# Shaping an antibody against urease subunit gamma

An arginine near the end of a helix is the landmark of this site on urease subunit gamma. In the starting antibody Fv, the heavy chain gathers around that arginine and the loop after it, while the light chain covers neighbouring helical surface.

Target sequence: MQLTPREVEKLMIYTLSDVAFKRKARGLKLNYPEAVSIITVTAMEGARDGKSVEDVMKEASKVLTKDDVMDGVADLIPNVQVEAIFTDGSRLVTVHDPIK

Starting design: VH: QVQLVESGGGVVRPGRSLRLSCAASGFTVSSYLMNWVRQAPGKGLEWVAYIASNGDNKYYRDSVKGRFTISRDDSKNTLYLQMNSLRTEDTAVYYCAREGGDPDKELSPPRGMDVWGLGTTVTVSS VL: DIVMTQSPLSLSVTPGEPASISCRSSQSLLTFSGDMFLDWYLQKPGHSPQLLIYLGSNRASGVPDRFSGSGSGTEYTLKISRVEAEDVGVYYCMQILLKPPTFGQGTKLEIK

Structure prediction before any mutation:
């Protein structure tokens, strides 16, 4: 089976977010890719669940705090841009300063 | 086999300090996420603090932040809770508890608090 | 903070009969892989709490198969297929998805 580059990217992001949630629940600090994956998947799944753009952005900015990530990771993520599928179509969502 | 034993509880007046100890046997404390959980007389369970396995990642419930400090001494295989500026609402039985899982596996999921101590009683009264 | 609300707060069960305890969360505890970030504990009279179920549906070591956990979204259930005398105590759910971890208020199970 061959996957498109976009399908491969989605698979990697979802797989990494699964690992990241488990590490977070164990009290371990997340690295940069782990943090981005949780924020990204939270936004993507919120949109598919029928939430508004505003609610998606709000929830994705609350899923992680600075206590959840390694030192310096929050500074490396000034925003996260996600192409998310809403009930009325695809939109580019930007989550600003997602880790406080 | 695996066992946790708390000590250091007592009766103190408000504003005083106590240090609780939790001695572990049968496993290495630094390999696991460790919790303090308390239970006021006749009340339910309340999570207090944890310290993660990978060093000094610590987290506290808001009502104890700045007053309580969780720590461990790896050479004594012992978890501690330093409780300063004690208040009457801190009166409870304090349990230490180990978060289960396989410390050797990176992808091990959290498996709940699978080992609990017997508890030590802290009474804060004037 | 995620608020955990248990129901009922107390129940009396005839030995050999089933029991069901519910726990409702103020937000979903389910992740996208289907994991339920919720644990169940039993505190028998005069004892420390003990783990029954972790991650929604997994029995801890030594827990009889008459205990089962299930749930979805914000609703979670602990079922006991046949209540025995040693099952008496207070049952707590606990969410571990977001900090701080929070317990429900407890459900006391008694034998009729």
């Amino acid at each position: 089976m061959q996957l498109t580059p976009r399908e491969v990217e989605k698979l990697m992001i979802y797989t990494l977010s699964d690992v990241a949630f488990k590490r977070k629940a164990r009290g371990l600090k997340l690295n940069y890719p782990e943090a981005v994956s949780i924020i990204t998947v939270t936004a993507m799944e919120g949109a598919r669940d029928g939430k508004s753009v505003e609610d998606v952005m709000k929830e994705a900015s609350k899923v992680l705090t600075k206590d959840d990530v390694m030192d310096g990771v929050a500074d490396l993520i000034p925003n996260v841009q996600v192409e998310a599928i809403f009930t009325d179509g695809s939109r580019l969502v930007t989550v600003h300063d997602p880790i406080k | 086999q695996v066992q946790l034993v708390e000590s250091g509880g007592g009766v103190v007046r408000p504003g005083r300090s106590l240090r609780l100890s939790c001695a572990a046997s049968g496993f290495t404390v630094s390999s696991y996420l460790m919790n303090w959980v308390r239970q006021a007389p006749g009340k339910g369970l309340e999570w207090v603090a944890y310290i993660a396995s990978n060093g000094d990642n610590k987290y506290y419930r808001d009502s104890v932040k700045g007053r309580f400090t969780i720590s461990r001494d790896d050479s004594k295989n012992t978890l501690y809770l330093q409780m300063n500026s004690l208040r009457t609402e801190d009166t409870a039985v304090y349990y230490c508890a180990r978060e289960g899982g396989d410390p050797d596996k990176e992808l091990s999921p959290p498996r709940g608090m699978d080992v609990w101590g017997l508890g030590t009683t802290v009474t804060v009264s004037s | 903070d995620i608020v955990m609300t248990q129901s009922p707060l107390s129940l009396s069960v005839t030995p050999g009969e089933p029991a069901s305890i519910s726990c409702r969360s103020s937000q979903s505890l389910l992740t996208f892989s289907g994991d339920m970030f919720l644990d169940w504990y039993l505190q028998k009279p005069g004892h420390s709490p003990q783990l029954l179920i972790y991650l929604g549906s997994n029995r801890a070591s030594g827990v009889p198969d008459r205990f089962s956990g299930s749930g979805s979204g914000t609703e979670y259930t602990l079922k006991i297929s046949r209540v025995e005398a040693e099952d008496v105590g207070v049952y707590y759910c606990m969410q571990i998805l977001l900090k701080p971890p929070t317990f429900g208020q407890g459900t006391k199970l008694e034998i009729k």

All structures and outcomes here are computed predictions, untested by experiment. Residues are numbered sequentially along each chain, not by an antibody scheme. Each mutant is built on and compared with the working design, the best one so far.

## Mutant 1

Heavy-chain L107 rests on target V19, and light-chain T31 on target F21. What does heavy-chain L107->Y + light-chain T31->E do?

Result: The pair is expected to hurt and is dropped. The mutant cannot be placed reliably on the target. Either a bulkier ring or a charge beside a nonpolar residue could be responsible.

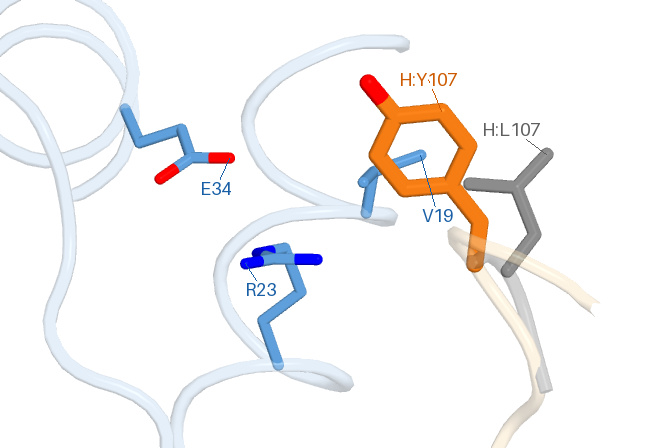
Heavy-chain L107->Y, with the old side chain in gray, the new one in orange and target V19, R23 and E34 in blue. In every panel, a dashed line is a polar contact in that particular model; the discussion ignores those that don't recur across predictions.

## Mutant 2

Heavy-chain A52, in CDR-H2, lies against target G27. How does A52->L fare?

Result: Leucine is expected to hurt, so alanine stays. No dependable model of the complex emerges. Glycine lets a partner come very close to the backbone, probably leaving too little room for a larger side chain.

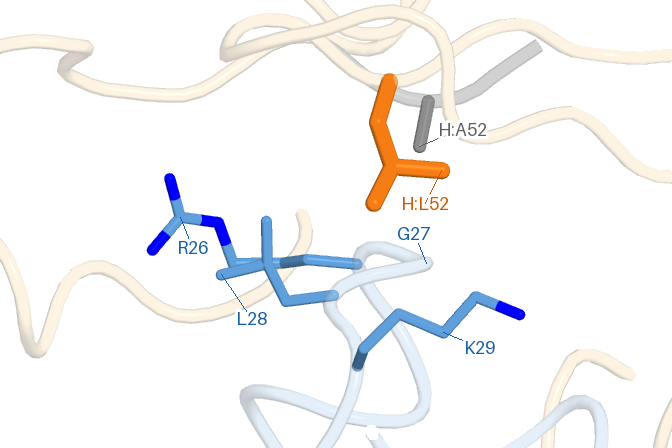
Heavy-chain A52->L beside target R26, G27, L28 and K29.

## Mutant 3

Heavy-chain S108, in CDR-H3, makes a backbone hydrogen bond to target R26. What follows from S108->V?

Result: Little change is expected, and serine stays. Valine only grazes the arginine, but heavy-chain K105 gains a backbone hydrogen bond to it and heavy-chain E106 meets target R23, which may compensate.

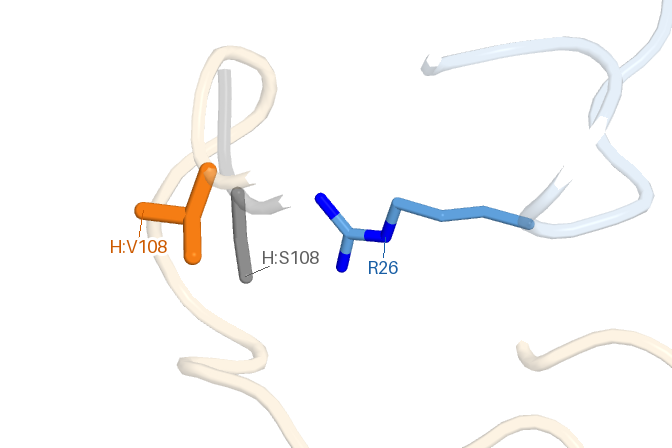
Heavy-chain S108->V with target R26.

## Mutant 4

Heavy-chain N54, in CDR-H2, has no consistent contact with the target. What is the effect of N54->F?

Result: The mutation is expected to be neutral and is left out. The ring finds no lasting partner either. Hydrogen bonds appear from the heavy-chain K105 backbone to target R26 and from light-chain K99 to the target D67 backbone, without evident benefit.

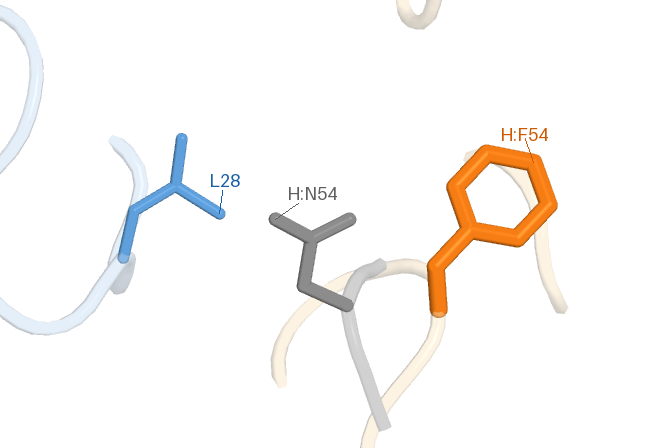
Heavy-chain N54->F near target L28.

## Mutant 5

What if heavy-chain S108, with its backbone bond to target R26, takes a longer polar side chain through S108->Q?

Result: This is expected neither to help nor to hurt, and serine remains. Glutamine lies against the arginine and light-chain T31 hydrogen-bonds to target D18, while heavy-chain L107 leaves target V19. The gains and loss may cancel.

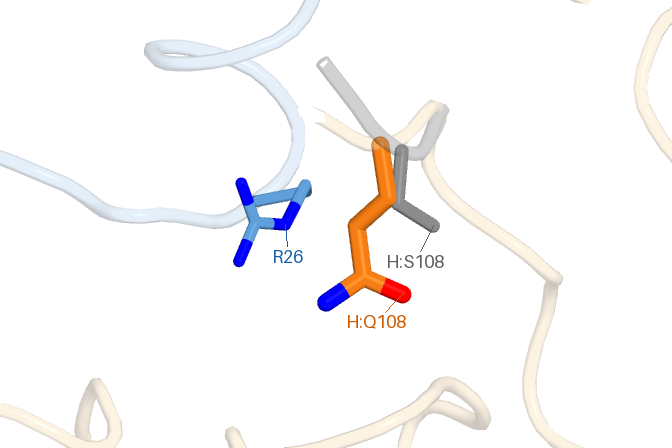
Heavy-chain S108->Q with target R26.

## Mutant 6

Heavy-chain E99, in CDR-H3, has no regular target partner, while light-chain F37, in CDR-L1, sits on target F21 and A25. What comes of heavy-chain E99->L + light-chain F37->Y?

Result: Together they are expected to help, and both enter the working design. Leucine brushes target A25 and R26, and tyrosine keeps the old ring's contacts. Removing a charge at the edge of the interface may lower the cost of shedding water, but neither mutation can be credited alone.

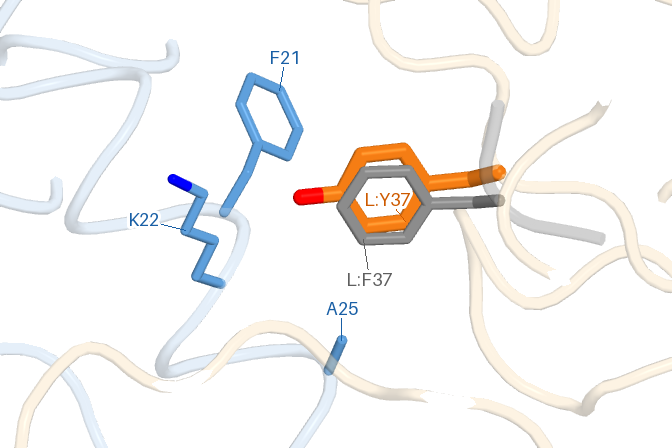
Light-chain F37->Y beside target F21, K22 and A25.

## Mutant 7

Heavy-chain P110 touches target A25, and light-chain Y37 touches target F21 and A25. How does heavy-chain P110->E + light-chain Y37->L compare?

Result: It is expected to hurt, though with some doubt, and is set aside. Glutamate still meets target A25, but leucine reaches only target F21. Among other shifts, light-chain F32 loses target E45. Giving up either proline's rigidity or the aromatic ring's reach could be the cost.

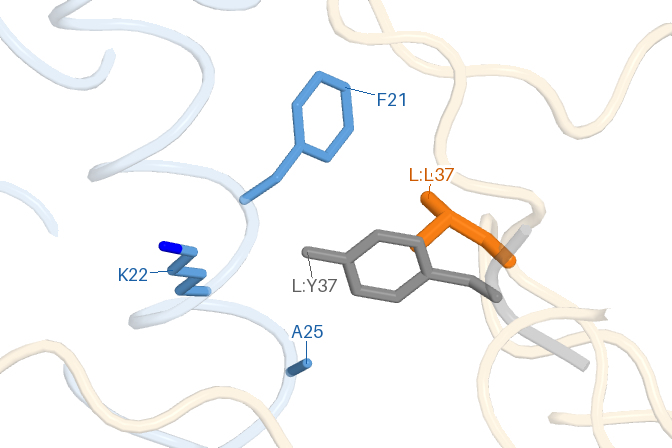
Light-chain Y37->L beside target F21, K22 and A25.

## Mutant 8

Heavy-chain Y59 leans on target D67, and heavy-chain E106 skims target R23. What happens with Y59->R + E106->Q?

Result: These mutations are expected to hurt and are not kept. Arginine forms salt bridges with target D67 and D68 and a hydrogen bond to target T65, while glutamine makes a backbone bond to target R26. Those attractive contacts do not explain the outcome. One possible cost is that light-chain K99 now sits near target K24, another positive charge.

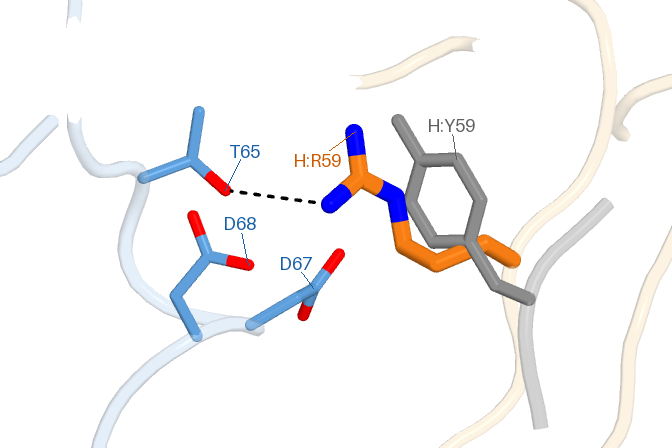
Heavy-chain Y59->R with target T65, D67 and D68.

## Mutant 9

In the current working design, heavy-chain S108 only brushes target R26. What does removing its hydroxyl with S108->A do?

Result: No real difference is expected, and serine is retained. Alanine makes the same faint contact, and light-chain F32 slips off target E45. The hydroxyl seems to contribute little.

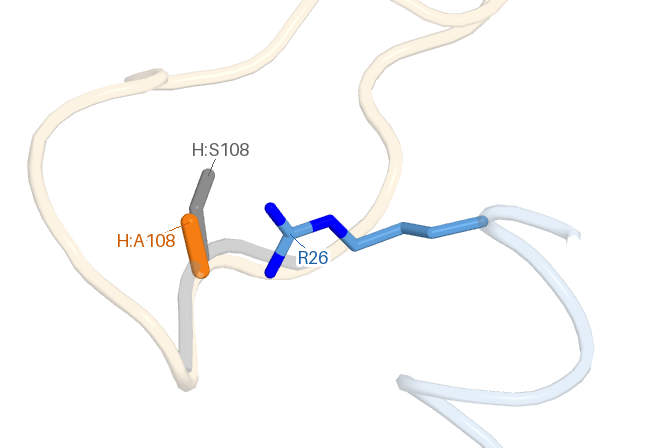
Heavy-chain S108->A with target R26.

## Mutant 10

Heavy-chain N57 hydrogen-bonds to the target G27 backbone and lies along target K29, while heavy-chain E106 grazes target R23. Where does N57->H + E106->Y lead?

Result: The pair is tentatively expected to hurt and is not adopted. Histidine keeps the old contacts and adds a bond to the target D67 backbone, and tyrosine makes a backbone bond to target R26. The contacts offer no clear reason for a decline.

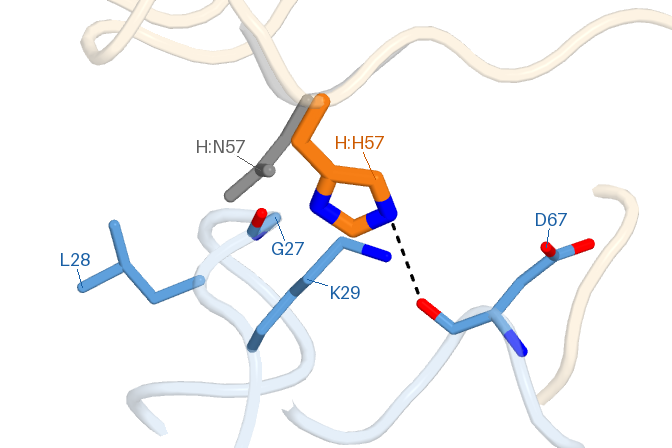
Heavy-chain N57->H among target G27, L28, K29 and D67.

## Mutant 11

Light-chain Y37 covers target F21 and A25. How does the design respond to Y37->D?

Result: Aspartate is expected to hurt badly, so tyrosine stays. The complex has no reliably predicted arrangement. A short, charged side chain probably cannot cover this nonpolar patch as a ring does, and would be costly to bury there.

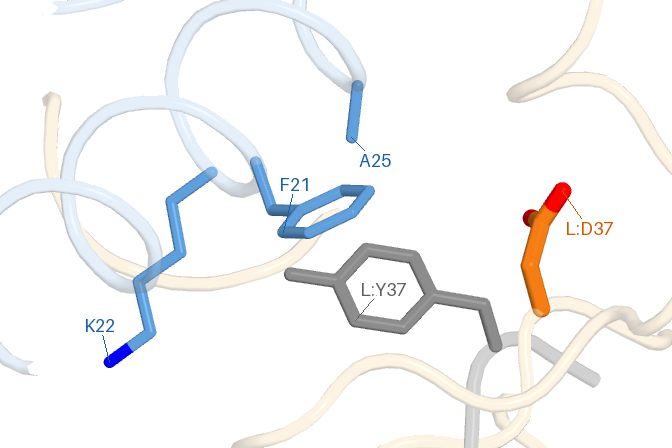
Light-chain Y37->D beside target F21, K22 and A25.

## Mutant 12

Light-chain L98, in CDR-L3, rests against target V63. What does L98->F bring?

Result: It is expected to help greatly and joins the working design. The ring itself only skims target K24 and V63. On the heavy chain, N54 now meets target L28, N57 hydrogen-bonds to the target K29 backbone, and Y59 hydrogen-bonds to target D67. Heavy-chain L107 loses target V19, and light-chain Y37 and L97 lose target F21. The benefit may come from reseating the antibody so that CDR-H2 fits better.

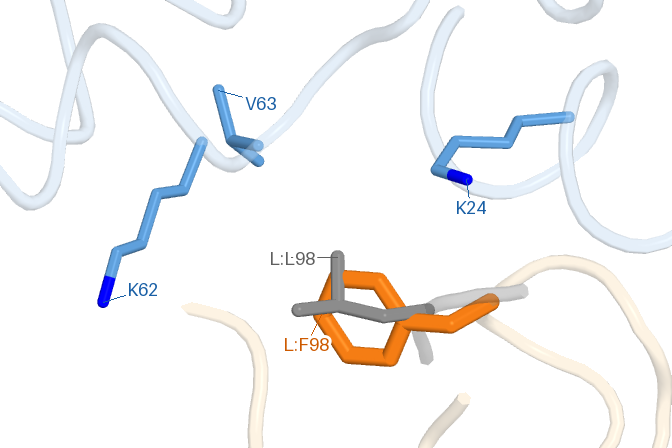
Light-chain L98->F with target K24, K62 and V63.

## Mutant 13

Heavy-chain K105, in CDR-H3, now makes a backbone hydrogen bond to target R26. How does K105->T turn out?

Result: Threonine is expected to help slightly and is carried forward. It has only a glancing contact with the arginine. Light-chain F32 gains target S17, while light-chain S33 sits less snugly on target D18. Removing a positive charge near target R26 may ease repulsion, though the contacts do not establish this.

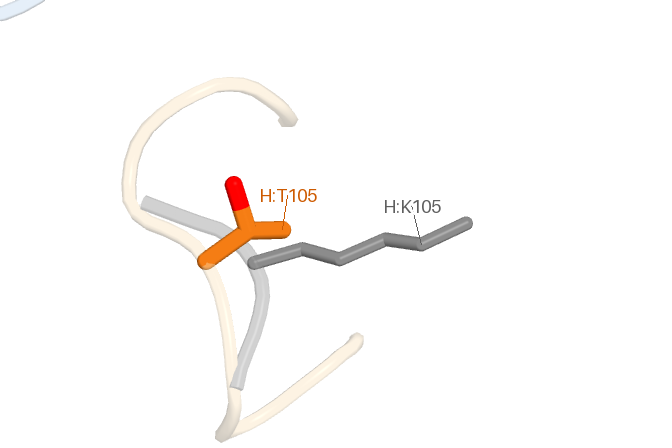
Heavy-chain K105->T, with no target residue close enough to be drawn.

## Mutant 14

Heavy-chain S108 again has its backbone bond to target R26. What does an acidic side chain do here, in S108->D?

Result: The design is expected to perform much as before, and serine stays. The backbone bond survives. New contacts, including heavy-chain E106 with target L28 and heavy-chain L107 with target V19, may offset light-chain F32 leaving target S17, D18 and V41.

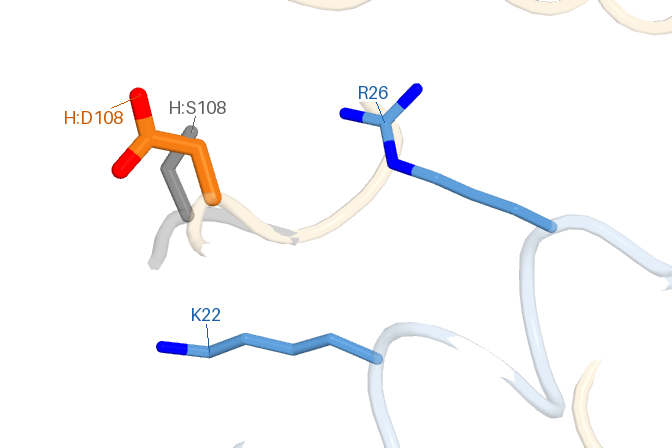
Heavy-chain S108->D near target K22 and R26.

## Mutant 15

Heavy-chain T105 grazes target R26, while heavy-chain E106 lies against target V19 and R23 and forms a salt bridge with the latter. What about T105->D + E106->L?

Result: No net effect is expected, and neither is kept. Aspartate brushes target R26, and leucine only skims target K22 and R26. The salt bridge may be dispensable, or moving the negative charge next door may mask its loss.

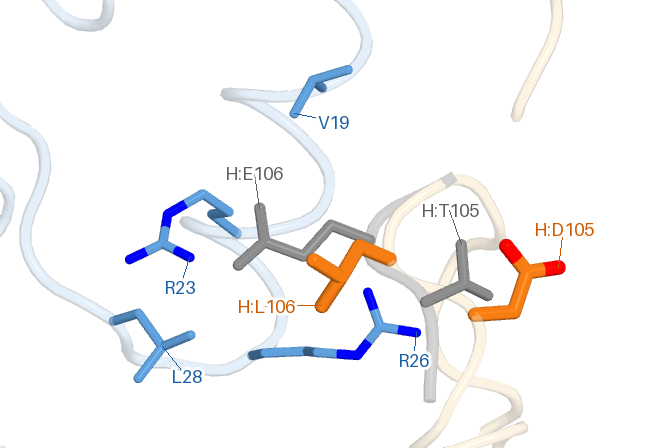
Heavy-chain T105->D + E106->L with target V19, R23, R26 and L28.

## Mutant 16

With heavy-chain S108 still bonded through its backbone to target R26, how does S108->V behave in this working design?

Result: Valine is again expected to make little difference and is passed over. This time the bond persists, while light-chain F32 loses target E45. A contact made through the backbone probably explains why this position accepts such varied side chains.

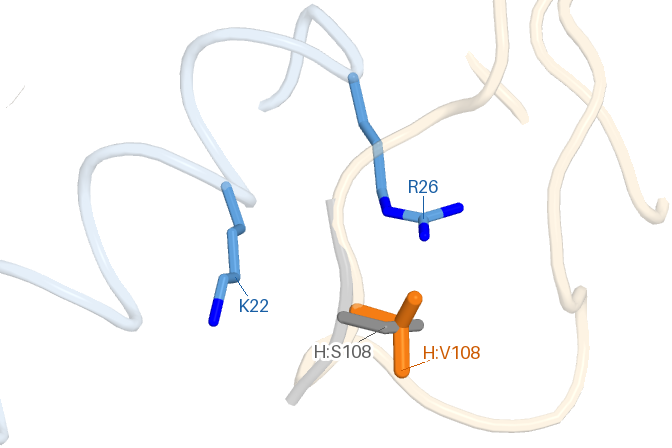
Heavy-chain S108->V near target K22 and R26.

## Mutant 17

Heavy-chain P110 sits on target A25 and R26, and light-chain D35 lies near the similarly charged target D18. What is the effect of heavy-chain P110->W + light-chain D35->W?

Result: The combination is expected to hurt severely and is discarded. Heavy-chain W110 touches target R26 but not A25, and light-chain W35 meets target K22. Despite some new contacts elsewhere, heavy-chain S108 loses its bond to target R26, and light-chain F32 leaves target Y14 and S17. One or both large rings may crowd the helix.

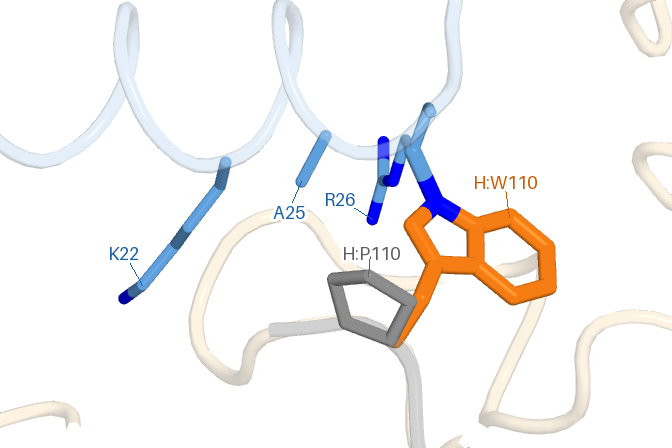
Heavy-chain P110->W beside target K22, A25 and R26.

## Mutant 18

Heavy-chain D104, in CDR-H3, makes no persistent target contact. What does reversing its charge with D104->K do?

Result: The expected effect is negligible, and aspartate remains. Lysine just reaches target R26. Heavy-chain D102 and T105 gain contacts with that arginine, perhaps balancing losses such as the salt bridge from heavy-chain E106 to target R23.

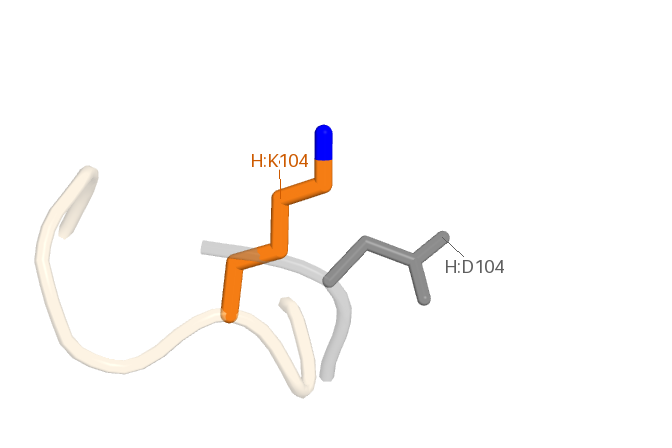
Heavy-chain D104->K, with no target residue near enough to be shown.

## The resulting design

The best design overall is mutant 13, predicted to be far better than the start and with a confidently modelled interface. It carries heavy-chain E99->L + K105->T and light-chain F37->Y + L98->F.

Final design: VH: QVQLVESGGGVVRPGRSLRLSCAASGFTVSSYLMNWVRQAPGKGLEWVAYIASNGDNKYYRDSVKGRFTISRDDSKNTLYLQMNSLRTEDTAVYYCARLGGDPDTELSPPRGMDVWGLGTTVTVSS VL: DIVMTQSPLSLSVTPGEPASISCRSSQSLLTFSGDMYLDWYLQKPGHSPQLLIYLGSNRASGVPDRFSGSGSGTEYTLKISRVEAEDVGVYYCMQILFKPPTFGQGTKLEIK

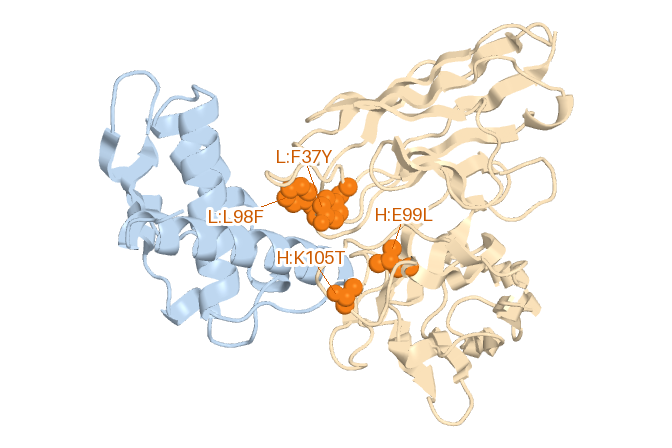
The whole final complex, with the target in pale blue, the binder in pale orange and side chains that differ from the start as orange spheres.

## What does this target want from a binder?

The predictions favor a close fit around the end of the target helix, from F21 to R26, and the loop that follows. Heavy-chain L33, P110 and the S108 backbone hold target R26, while heavy-chain P110 and light-chain Y37 cover target A25. An aromatic ring is favored at light-chain 37, and aspartate strongly disfavored. Proline is the safer choice at heavy-chain 110, although it is replaced only alongside other mutations.

Along the target loop from G27 to K29, heavy-chain Y50, N54 and N57 supply the contacts, and small alanine is preferred to leucine at heavy-chain 52. Light-chain F32 spreads its ring over target Y14, S17, D18, V41 and E45. The acidic target residues D67 and D68 take a hydrogen bond from heavy-chain Y59 and a salt bridge from light-chain K99, respectively.

Phenylalanine at light-chain 98 gives the largest predicted gain from a single mutation, apparently indirectly, and threonine is slightly preferred to lysine at heavy-chain 105. Leucine at heavy-chain 99 is supported only together with light-chain Y37. Heavy-chain 108 tolerates every side chain tried, with no clear gain.

The predictions argue against adding bulk where the fit is already close and against placing acidic side chains on target F21 and A25. They also caution against judging a mutant by new hydrogen bonds or salt bridges alone, since these can accompany a poorer design.